The target was bis(5'-nucleosyl)-tetraphosphatase [asymmetrical] from Proteinivoraceae.

Target sequence: MKYEKSCGAVVYKRVNGEILFLLLKHNNGGHWGLPKGHVEEGEREGETAIREIYEETGIKIAKLYEDFRYEIEYSPIEGVMKKVIYFVAEAEEGEFKNQEEEIEECIWVDFQKALEIATYENTKQLITKAYEFIRSRSVTE

Starting minibinder sequence: SELEERARERILELFEEVARRHLSPEKTEEFMEKVRDLLYYYGLSPARRRILNEALVEVLGEYFTEPQGEYIMREHNRIMDEYEAERARRRGQ

A model of the two together, with the target as the first chain:
């Protein structure tokens, strides 16, 4: 049994009151998704998420919301087990510097465009849940 | 070519194995018809690999979760890497 664990986040920022989401496209005709990567020896899950976001996109995180937690555990074939954990993260100001070997493009898009672009349905569901979470916190100002 | 046909067969076996594990028999057949159509339409030439991958990924998005699709494409790309390496080796003869 091969076990893999990855952590990432729904990364957002606010521009003129509008919530924008970070999406990335993988190289070689890959899918549109969210930043994530494997947990390294000795890392906490939040540390992994922040490191992978920076490595893949060059974006630094102002605040990580670990009270939002979305998990997918699955076995794509017999003998393989994978777990991915997503948080919500607010980005610092900054420009993209994508990891050229793996990431073809990074973009900031609004909620509706994020749903149109994301390749997989579970990613669309995740973005929707994150959007609701982010908006609920905005009510408290 | 025989080399290309063997690579295509390995790719189809991969896609079908994952589909049968996660999809109903009806959805597996539907999915596999789309995958076969794409593999034959684009072929496996290195020049068309990117556009083939984009098309395959779009179909995967209709049937699978991201982790399932990532696994399939990782293994697909491994097969393509092997195919392209052997293809290049034969041209050097």
């Amino acid at each position: 049994m091969k076990y893999e664990k990855s952590c990432g986040a729904v990364v957002y920022k606010r521009v003129n009151g509008e919530i924008l989401f970070l999406l990335l496209k993988h190289n070689n005709g890959g899918h549109w998704g969210l930043p994530k990567g494997h947990v390294e020896e000795g890392e906490r899950e939040g540390e992994t998420a922040i490191r992978e976001i920076y490595e893949e996109t060059g974006i630094k995180i102002a605040k990580l919301y670990e009270d939002f937690r979305y998990e997918i555990e699955y076995s794509p074939i017999e003998g393989v087990m994978k777990k991915v954990i997503y948080f919500v993260a607010e980005a610092e100001e900054g420009e993209f510097k994508n990891q050229e070997e793996e990431i073809e493009e990074c973009i900031w898009v609004d909620f509706q465009k994020a749903l149109e672009i994301a390749t997989y349905e579970n990613t669309k569901q995740l973005i929707t849940k994150a959007y609701e979470f982010i908006r609920s916190r905005s009510v408290t100002e | 070519s025989e080399l290309e046909e063997r690579a295509r067969e390995r790719i189809l076996e991969l896609f079908e194995e994952v589909a049968r594990r996660h999809l109903s028999p009806e959805k597996t057949e539907e999915f596999m018809e789309k995958v076969r159509d794409l593999l034959y339409y684009y072929g496996l030439s290195p020049a068309r690999r990117r556009i083939l991958n984009e098309a395959l990924v779009e179909v995967l998005g209709e049937y699978f979760t991201e982790p399932q699709g990532e696994y399939i494409m990782r293994e697909h790309n491994r097969i393509m890497d092997e195919y392209e390496a052997e293809r290049a080796r034969r041209r050097g003869q």

The structures and the changes in binding all came from prediction, not from measurement.

## Step 1: R21A+E70A

Binder R21, on helix 1, hydrogen-bonded to target S75 and lay against I77. Binder E70, on helix 4, rested on target H31 and formed a salt bridge with K36. In the prediction, the R21A+E70A variant looked like a worse binder than the starting design, which remained the template, the best design so far and the basis for the next swaps.

A21 had no lasting contact, and A70 only grazed target H31 and Y120. The lost polar interactions were the likely cost, though this step could not divide it between the swaps.

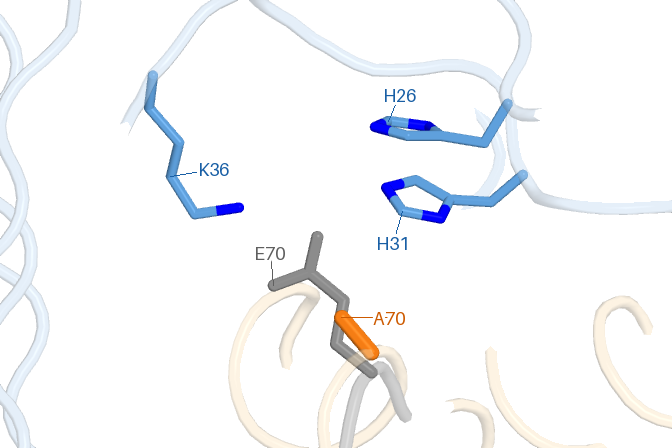
E70A with target H26, H31 and K36, showing the old side chain in gray, the new one in orange and target residues in blue. Here and below, any dashes link polar atoms that lie close in one sampled model; some don't hold up in repeat predictions, and the text doesn't count them.

## Step 2: R21H+R50K+G61Y

Besides R21 at target S75 and I77, this step changed two residues on binder helix 3. R50 paired with target E104 near the like charge of K25, and G61 skimmed target T119, Y120 and E121. Had the binder taken on all three swaps, the predicted result would have been a loss of binding, so none was kept.

H21 still bonded to the target's S75 backbone, K50 kept the same charged neighbours, and Y61 settled against target T119 and Y120. Binder V57, however, lost target G30 and T119. The tyrosine may have crowded it aside, but no swap was isolated.

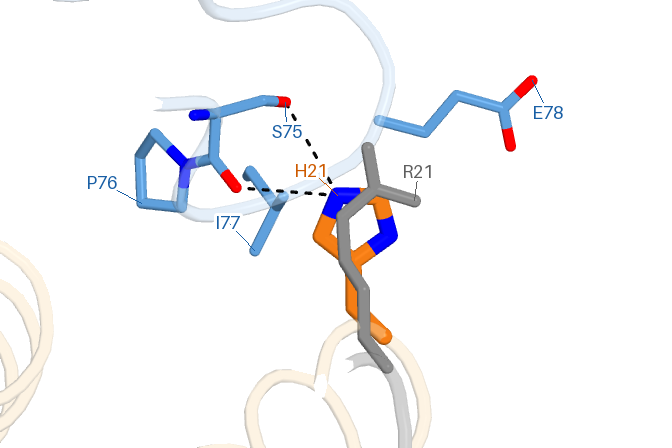
R21H beside target S75, P76, I77 and E78.

## Step 3: L14E+H22N+E62K

Of these binder residues only H22, on helix 1, had a steady contact, a hydrogen bond to the backbone of target S75. L14 on helix 1 and E62 on helix 3 had none. With L14E+H22N+E62K, the binder's modelled hold on the target tightened, and this variant became the template.

None of the new side chains engaged the target consistently, so the contacts did not explain the gain. An effect on the binder's own helices or charge distribution was possible.

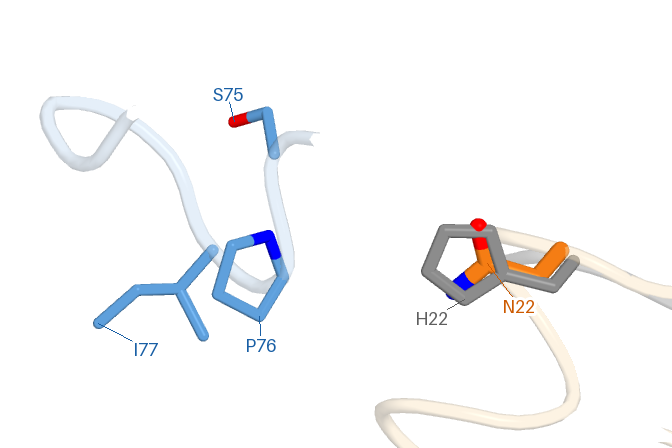
H22N near target S75, P76 and I77.

## Step 4: E54M

Binder E54, on helix 3, formed a salt bridge with target K25 and leaned on G29. Predicted binding after E54M was about the same, and the template kept its glutamate.

The methionine stayed against target G29 and made a backbone-to-backbone hydrogen bond with it. Either the lost salt bridge was worth little, as is common for ion pairs exposed to water, or the new bond made up for it.

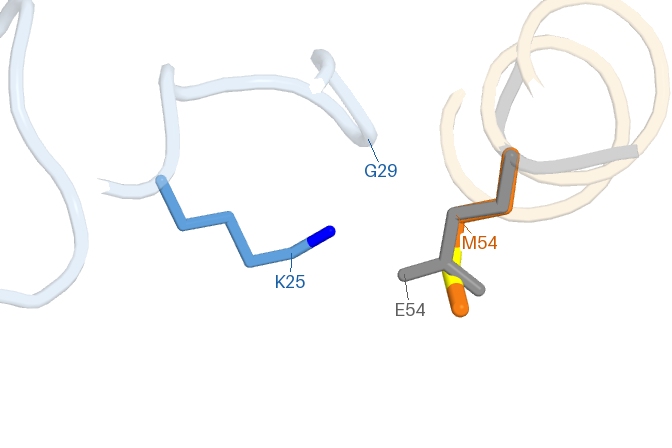
E54M with target K25 and G29.

## Step 5: N53Q

Next door on the binder, N53 hydrogen-bonded to the backbone of target N28 and touched G29. Relative to the template, N53Q was expected to bind about the same, and it was not carried forward.

The longer amide still reached the target's N28 backbone but left G29. Elsewhere, binder R50 met target G29 and binder G61 gained a backbone bond to target E121, while V57 lost target T119. These small shifts seemed to cancel.

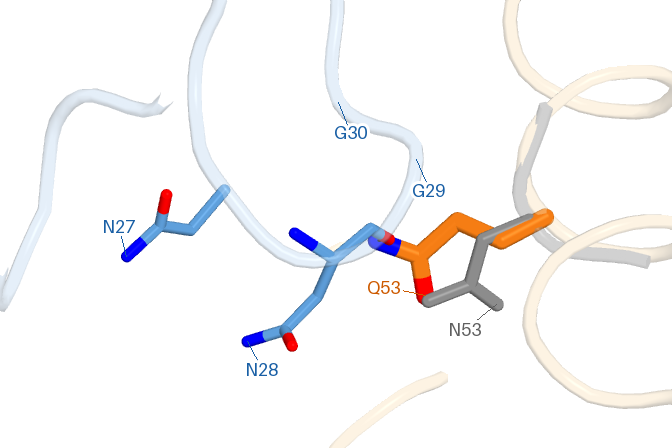
N53Q alongside target N27, N28, G29 and G30.

## Step 6: Q68R

In the template, Q68 on binder helix 4 lay against target Y74. The Q68R variant looked like a worse binder than the template in the prediction and was set aside.

Arginine also lay against target Y74, so the contacts gave no clear cause. One possibility was that a charged group, which is costly to strip of water, suited this aromatic surface less well than a neutral one.

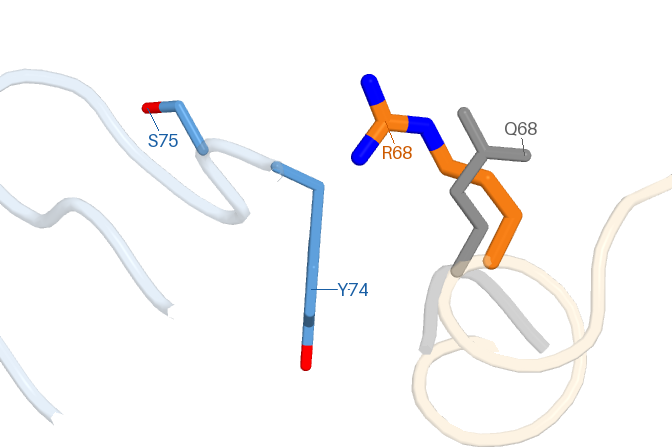
Q68R next to target Y74 and S75.

## Step 7: E17W+R50L+P67A

E17, on binder helix 1, brushed target I77, and R50 paired with target E104. P67, on helix 4, nestled against target I72 and Y74, with a backbone hydrogen bond to the latter. Adopting E17W+R50L+P67A would have meant a loss of computed binding, so the template stood.

W17 found no stable partner, and L50 traded the salt bridge for contact with target N28. A67 retained only its packing against target Y74, which binder Q68 no longer reached. The lost ion pair and the thinner packing along helix 4 were both plausible causes.

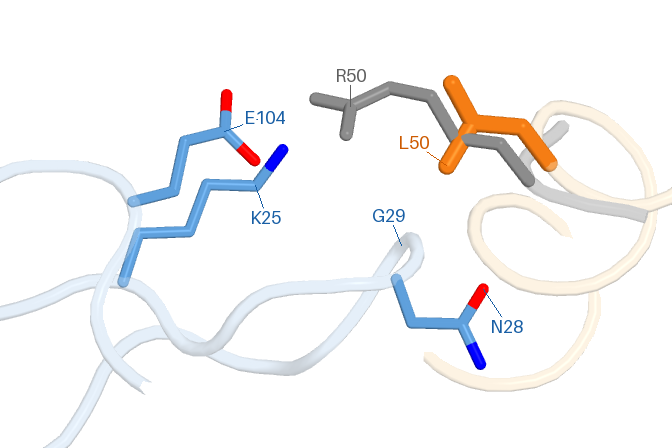
R50L among target K25, N28, G29 and E104.

## Step 8: V57Y+Q68K

V57, on binder helix 3, fitted against target G30, H31 and T119, while Q68 rested on target Y74. With V57Y+Q68K, the predicted hold on the target loosened sharply, and both swaps were dropped.

Y57 extended to target G29 and Y120 as well, and K68 scarcely reached target Y74. Binder E66 lost its packing against target H31, and E70 exchanged its salt bridge to target K36 for hydrogen bonds to H31 and Y120. The large ring probably disturbed these glutamates, although the lysine could have shared the blame.

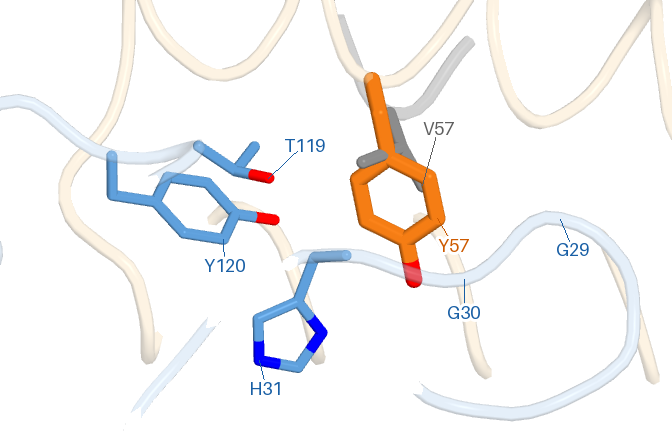
V57Y with target G29, G30, H31, T119 and Y120.

## Step 9: G69N

G69, on binder helix 4, made only glancing contact with target Y120. Computed binding after G69N was far weaker, and the glycine stayed.

The variant could not be placed reliably on the target, leaving no new contacts to interpret. Most likely the helix passed too close to the target here to admit an asparagine. A glycine with little contact can still matter for the room it leaves.

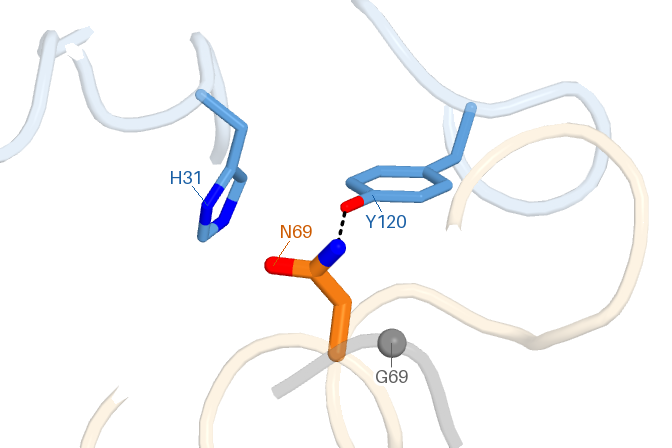
G69N near target H31 and Y120.

## Step 10: V57Y+G61D+P67M

Binder V57 sat against target G30, H31 and T119, G61 lightly met target T119 through E121, and P67 lay on target I72 and Y74. Relative to the template, the triple swap was predicted to bind far worse and was discarded.

Again no trustworthy arrangement of the complex emerged. Each swap enlarged a residue close to the target, which suggested crowding. V57Y had now appeared in two large losses, though never alone.

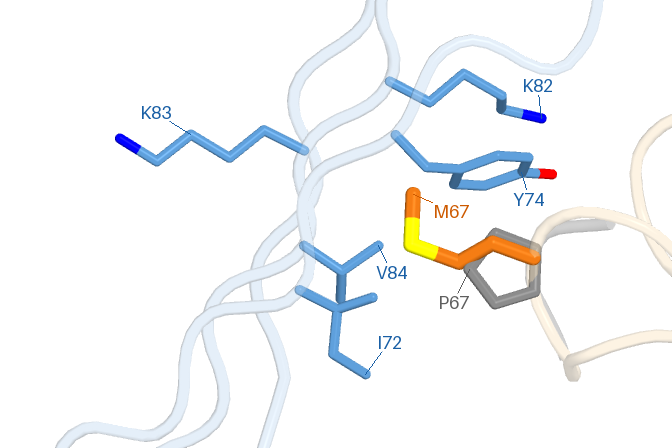
P67M with target I72, Y74, K82, K83 and V84.

## Step 11: R21A

In this template, binder R21 hydrogen-bonded to the backbone of target P76 and lay along I77. The modelled R21A variant looked like neither a better nor a worse binder than the template, which kept the arginine.

Alanine made no persistent contact, so the arginine's grip on this target loop appeared dispensable. That pointed to E70A as the costly swap in step 1, with the caution that the template had since changed.

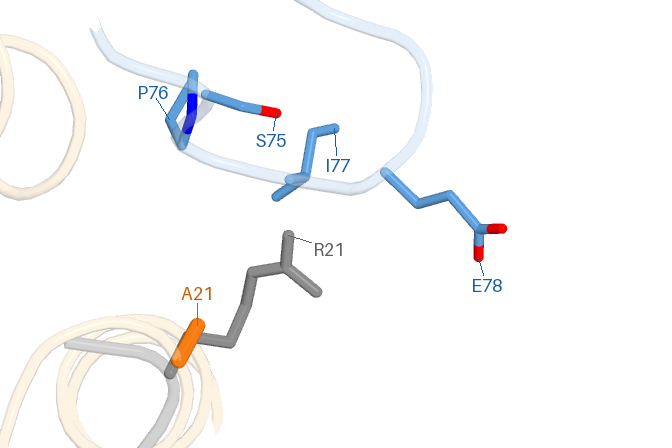
R21A beside target S75, P76, I77 and E78.

## Step 12: R21I+Q68W

This step replaced binder R21, at target P76 and I77, together with Q68, at target Y74. Had the binder taken on R21I+Q68W, the expected result would have been a large loss of binding. The template was retained.

I21 lost steady contact, while W68 covered target Y74 and P76. On helix 3, binder E54 lost its salt bridge to target K25. Since removing R21 had been tolerated, suspicion fell on the tryptophan, whose bulk may have shifted the binder, but an effect of isoleucine was not excluded.

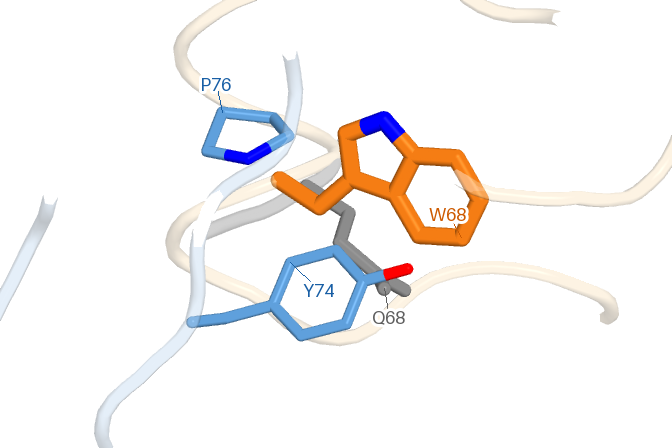
Q68W with target Y74 and P76.

## Step 13: R74K

Binder R74, on helix 4, stood near another positive charge, target K82. With R74K, the computed hold on the target was essentially unchanged, and the swap was not kept.

The lysine had no regular contact with the target. Escaping the like charge brought no evident benefit, so that repulsion was probably mild.

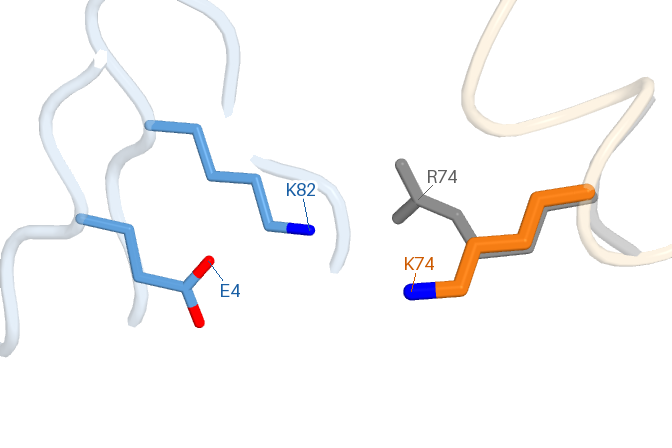
Binder R74K with target E4 and K82.

## Step 14: E66H

E66, at the start of binder helix 4, hydrogen-bonded to target H31 and Y86, paired with K36 and pressed against H31 and Y120. Its backbone bonded to target N122. Predicted binding after E66H was much weaker, so the glutamate remained.

Histidine kept the contacts with target H31, Y120 and N122 and added G33, but lost K36 and Y86. The salt bridges from binder R50 and E54 also disappeared. A rigid, largely neutral ring apparently could not stand in for a carboxylate at this polar site without unsettling helix 3.

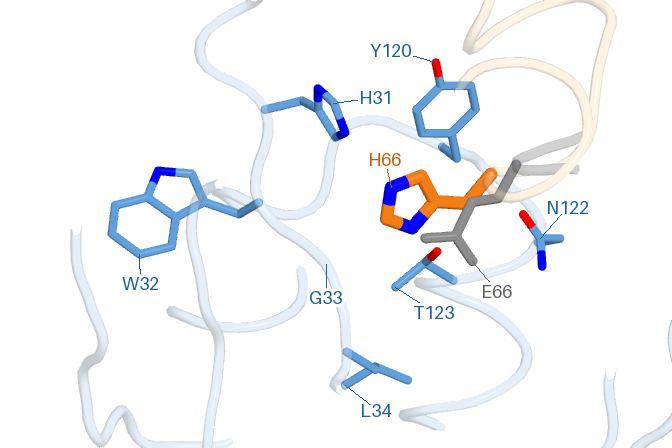
E66H among target H31, W32, G33, L34, Y120, N122 and T123.

## Step 15: T65D+Q68L

T65, in the binder loop before helix 4, touched target I72 and N122, and Q68 lay on target Y74. Relative to the template, T65D+Q68L was predicted to bind better, and it became the new template.

D65 kept target N122 but lost I72, whereas L68 spanned target Y74 and P76. Binder E54 and G61 gained backbone hydrogen bonds to target G29 and E121, respectively. A medium-sized hydrophobic side chain plausibly suited the tyrosine and proline rings, although this step alone could not assign the credit.

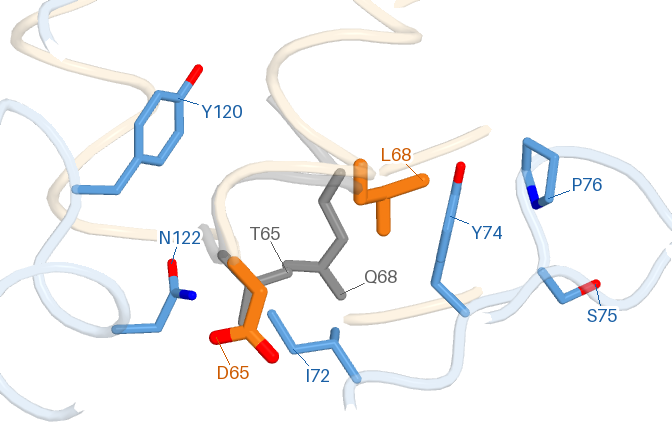
T65D+Q68L with target I72, Y74, S75, P76, Y120 and N122.

## Step 16: N22E+N53S+F64E

Binder N22 grazed target S75, N53 engaged target N28 and G29, and the loop residue F64 brushed target Y120 and N122. In the prediction, this variant looked like a far worse binder than the template and was rejected.

It had no dependable docked position, so contacts could not explain the loss. Replacing a phenylalanine with a charge might have destabilized the loop leading into helix 4, but either of the other swaps could have contributed.

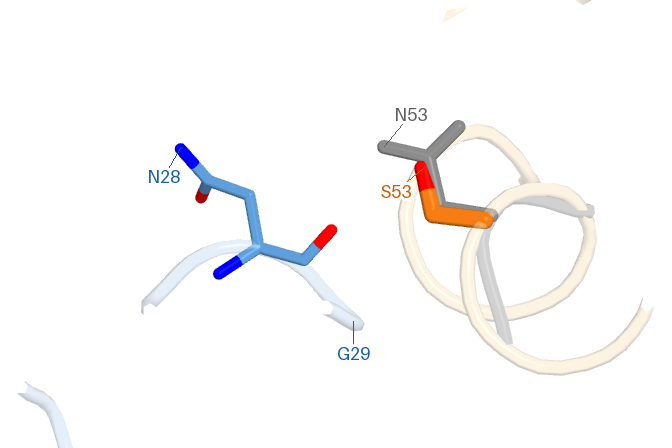
N53S near target N28 and G29, with the variant laid onto the earlier design's pose.

## Step 17: R50G+N53E+E70Y

Binder R50 paired with target E104, N53 bonded to the target's N28 backbone, and E70 lay on target H31 while pairing with K36. Taking on R50G+N53E+E70Y would have brought a large predicted loss of binding, so the template stayed.

G50 and E53 made no sustained contact, and binder E54 and V57 came away from target G29 and G30. Y70 hydrogen-bonded to target H26 and touched N28 and H31. Those contacts apparently could not offset a loosened helix 3 and the missing salt bridges.

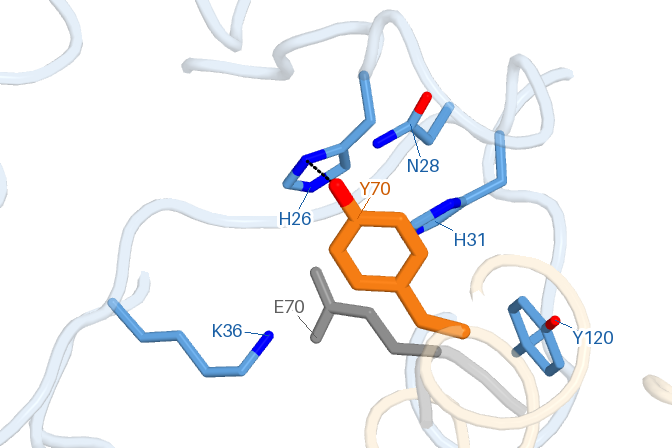
E70Y with target H26, N28, H31, K36 and Y120.

## Step 18: D65T

Binder D65, in the loop, touched only target N122, and this swap restored the original threonine. With D65T, the modelled hold on the target tightened, and the variant became the template.

T65 regained target I72, probably because its methyl group suited that nonpolar side chain. Binder E66 shifted to target G33 and the L34 backbone, giving up K36 and Y86, so those particular partners seemed replaceable. Only Q68L now separated this design from the step 3 template, which credited the leucine with the gain in step 15.

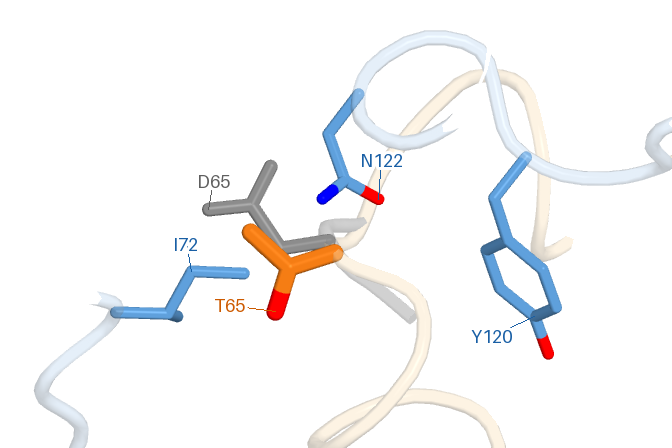
D65T beside target I72, Y120 and N122.

## The final design

The best design came from step 18. It carried L14E+H22N+E62K+Q68L and was predicted to bind far better than the start, with a confidently modelled interface.

Final sequence: SELEERARERILEEFEEVARRNLSPEKTEEFMEKVRDLLYYYGLSPARRRILNEALVEVLGKYFTEPLGEYIMREHNRIMDEYEAERARRRGQ

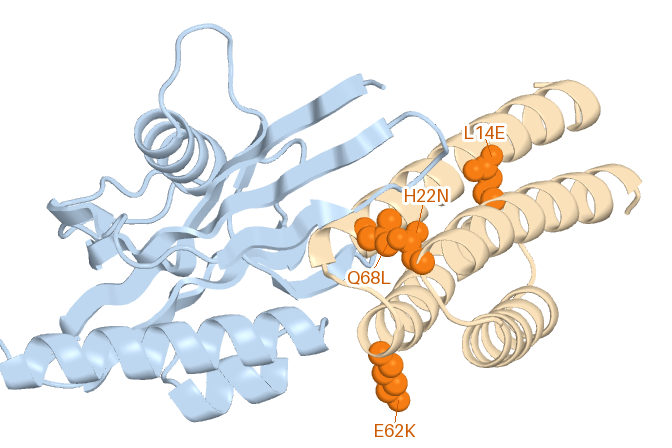
The whole final complex, with the target in pale blue, the binder in pale orange and side chains that differ from the start as orange spheres.

## What this target wants

The predictions favored an interface carried by binder helices 3 and 4. On helix 4, they preferred glutamate at 66, in the polar site around target H31, and probably at 70, opposite target K36. Beside these, they favored compact nonpolar contact: threonine at 65 against target I72, proline at 67 against target I72 and Y74, and leucine at 68 across target Y74 and P76.

On helix 3, the best design kept V57 against target G30, H31 and T119, an amide at 53 for the target's N28 backbone, and R50 opposite target E104. The evidence for binder positions 50, 57, 67 and 70 came only from combined swaps. Positions 21, 54 and 74 tolerated the single swaps tried, and L14E+H22N+E62K helped as a group for reasons the contacts did not show.

The predictions argued against asparagine in place of binder G69, histidine at 66, aspartate at 65 and arginine at 68. Less directly, they disfavored larger residues at 57 and 61, and lysine or tryptophan at 68. Variants with new aromatic rings often reached more of the target yet were predicted to bind worse, so a close fit of modest side chains appeared to count for more than added bulk.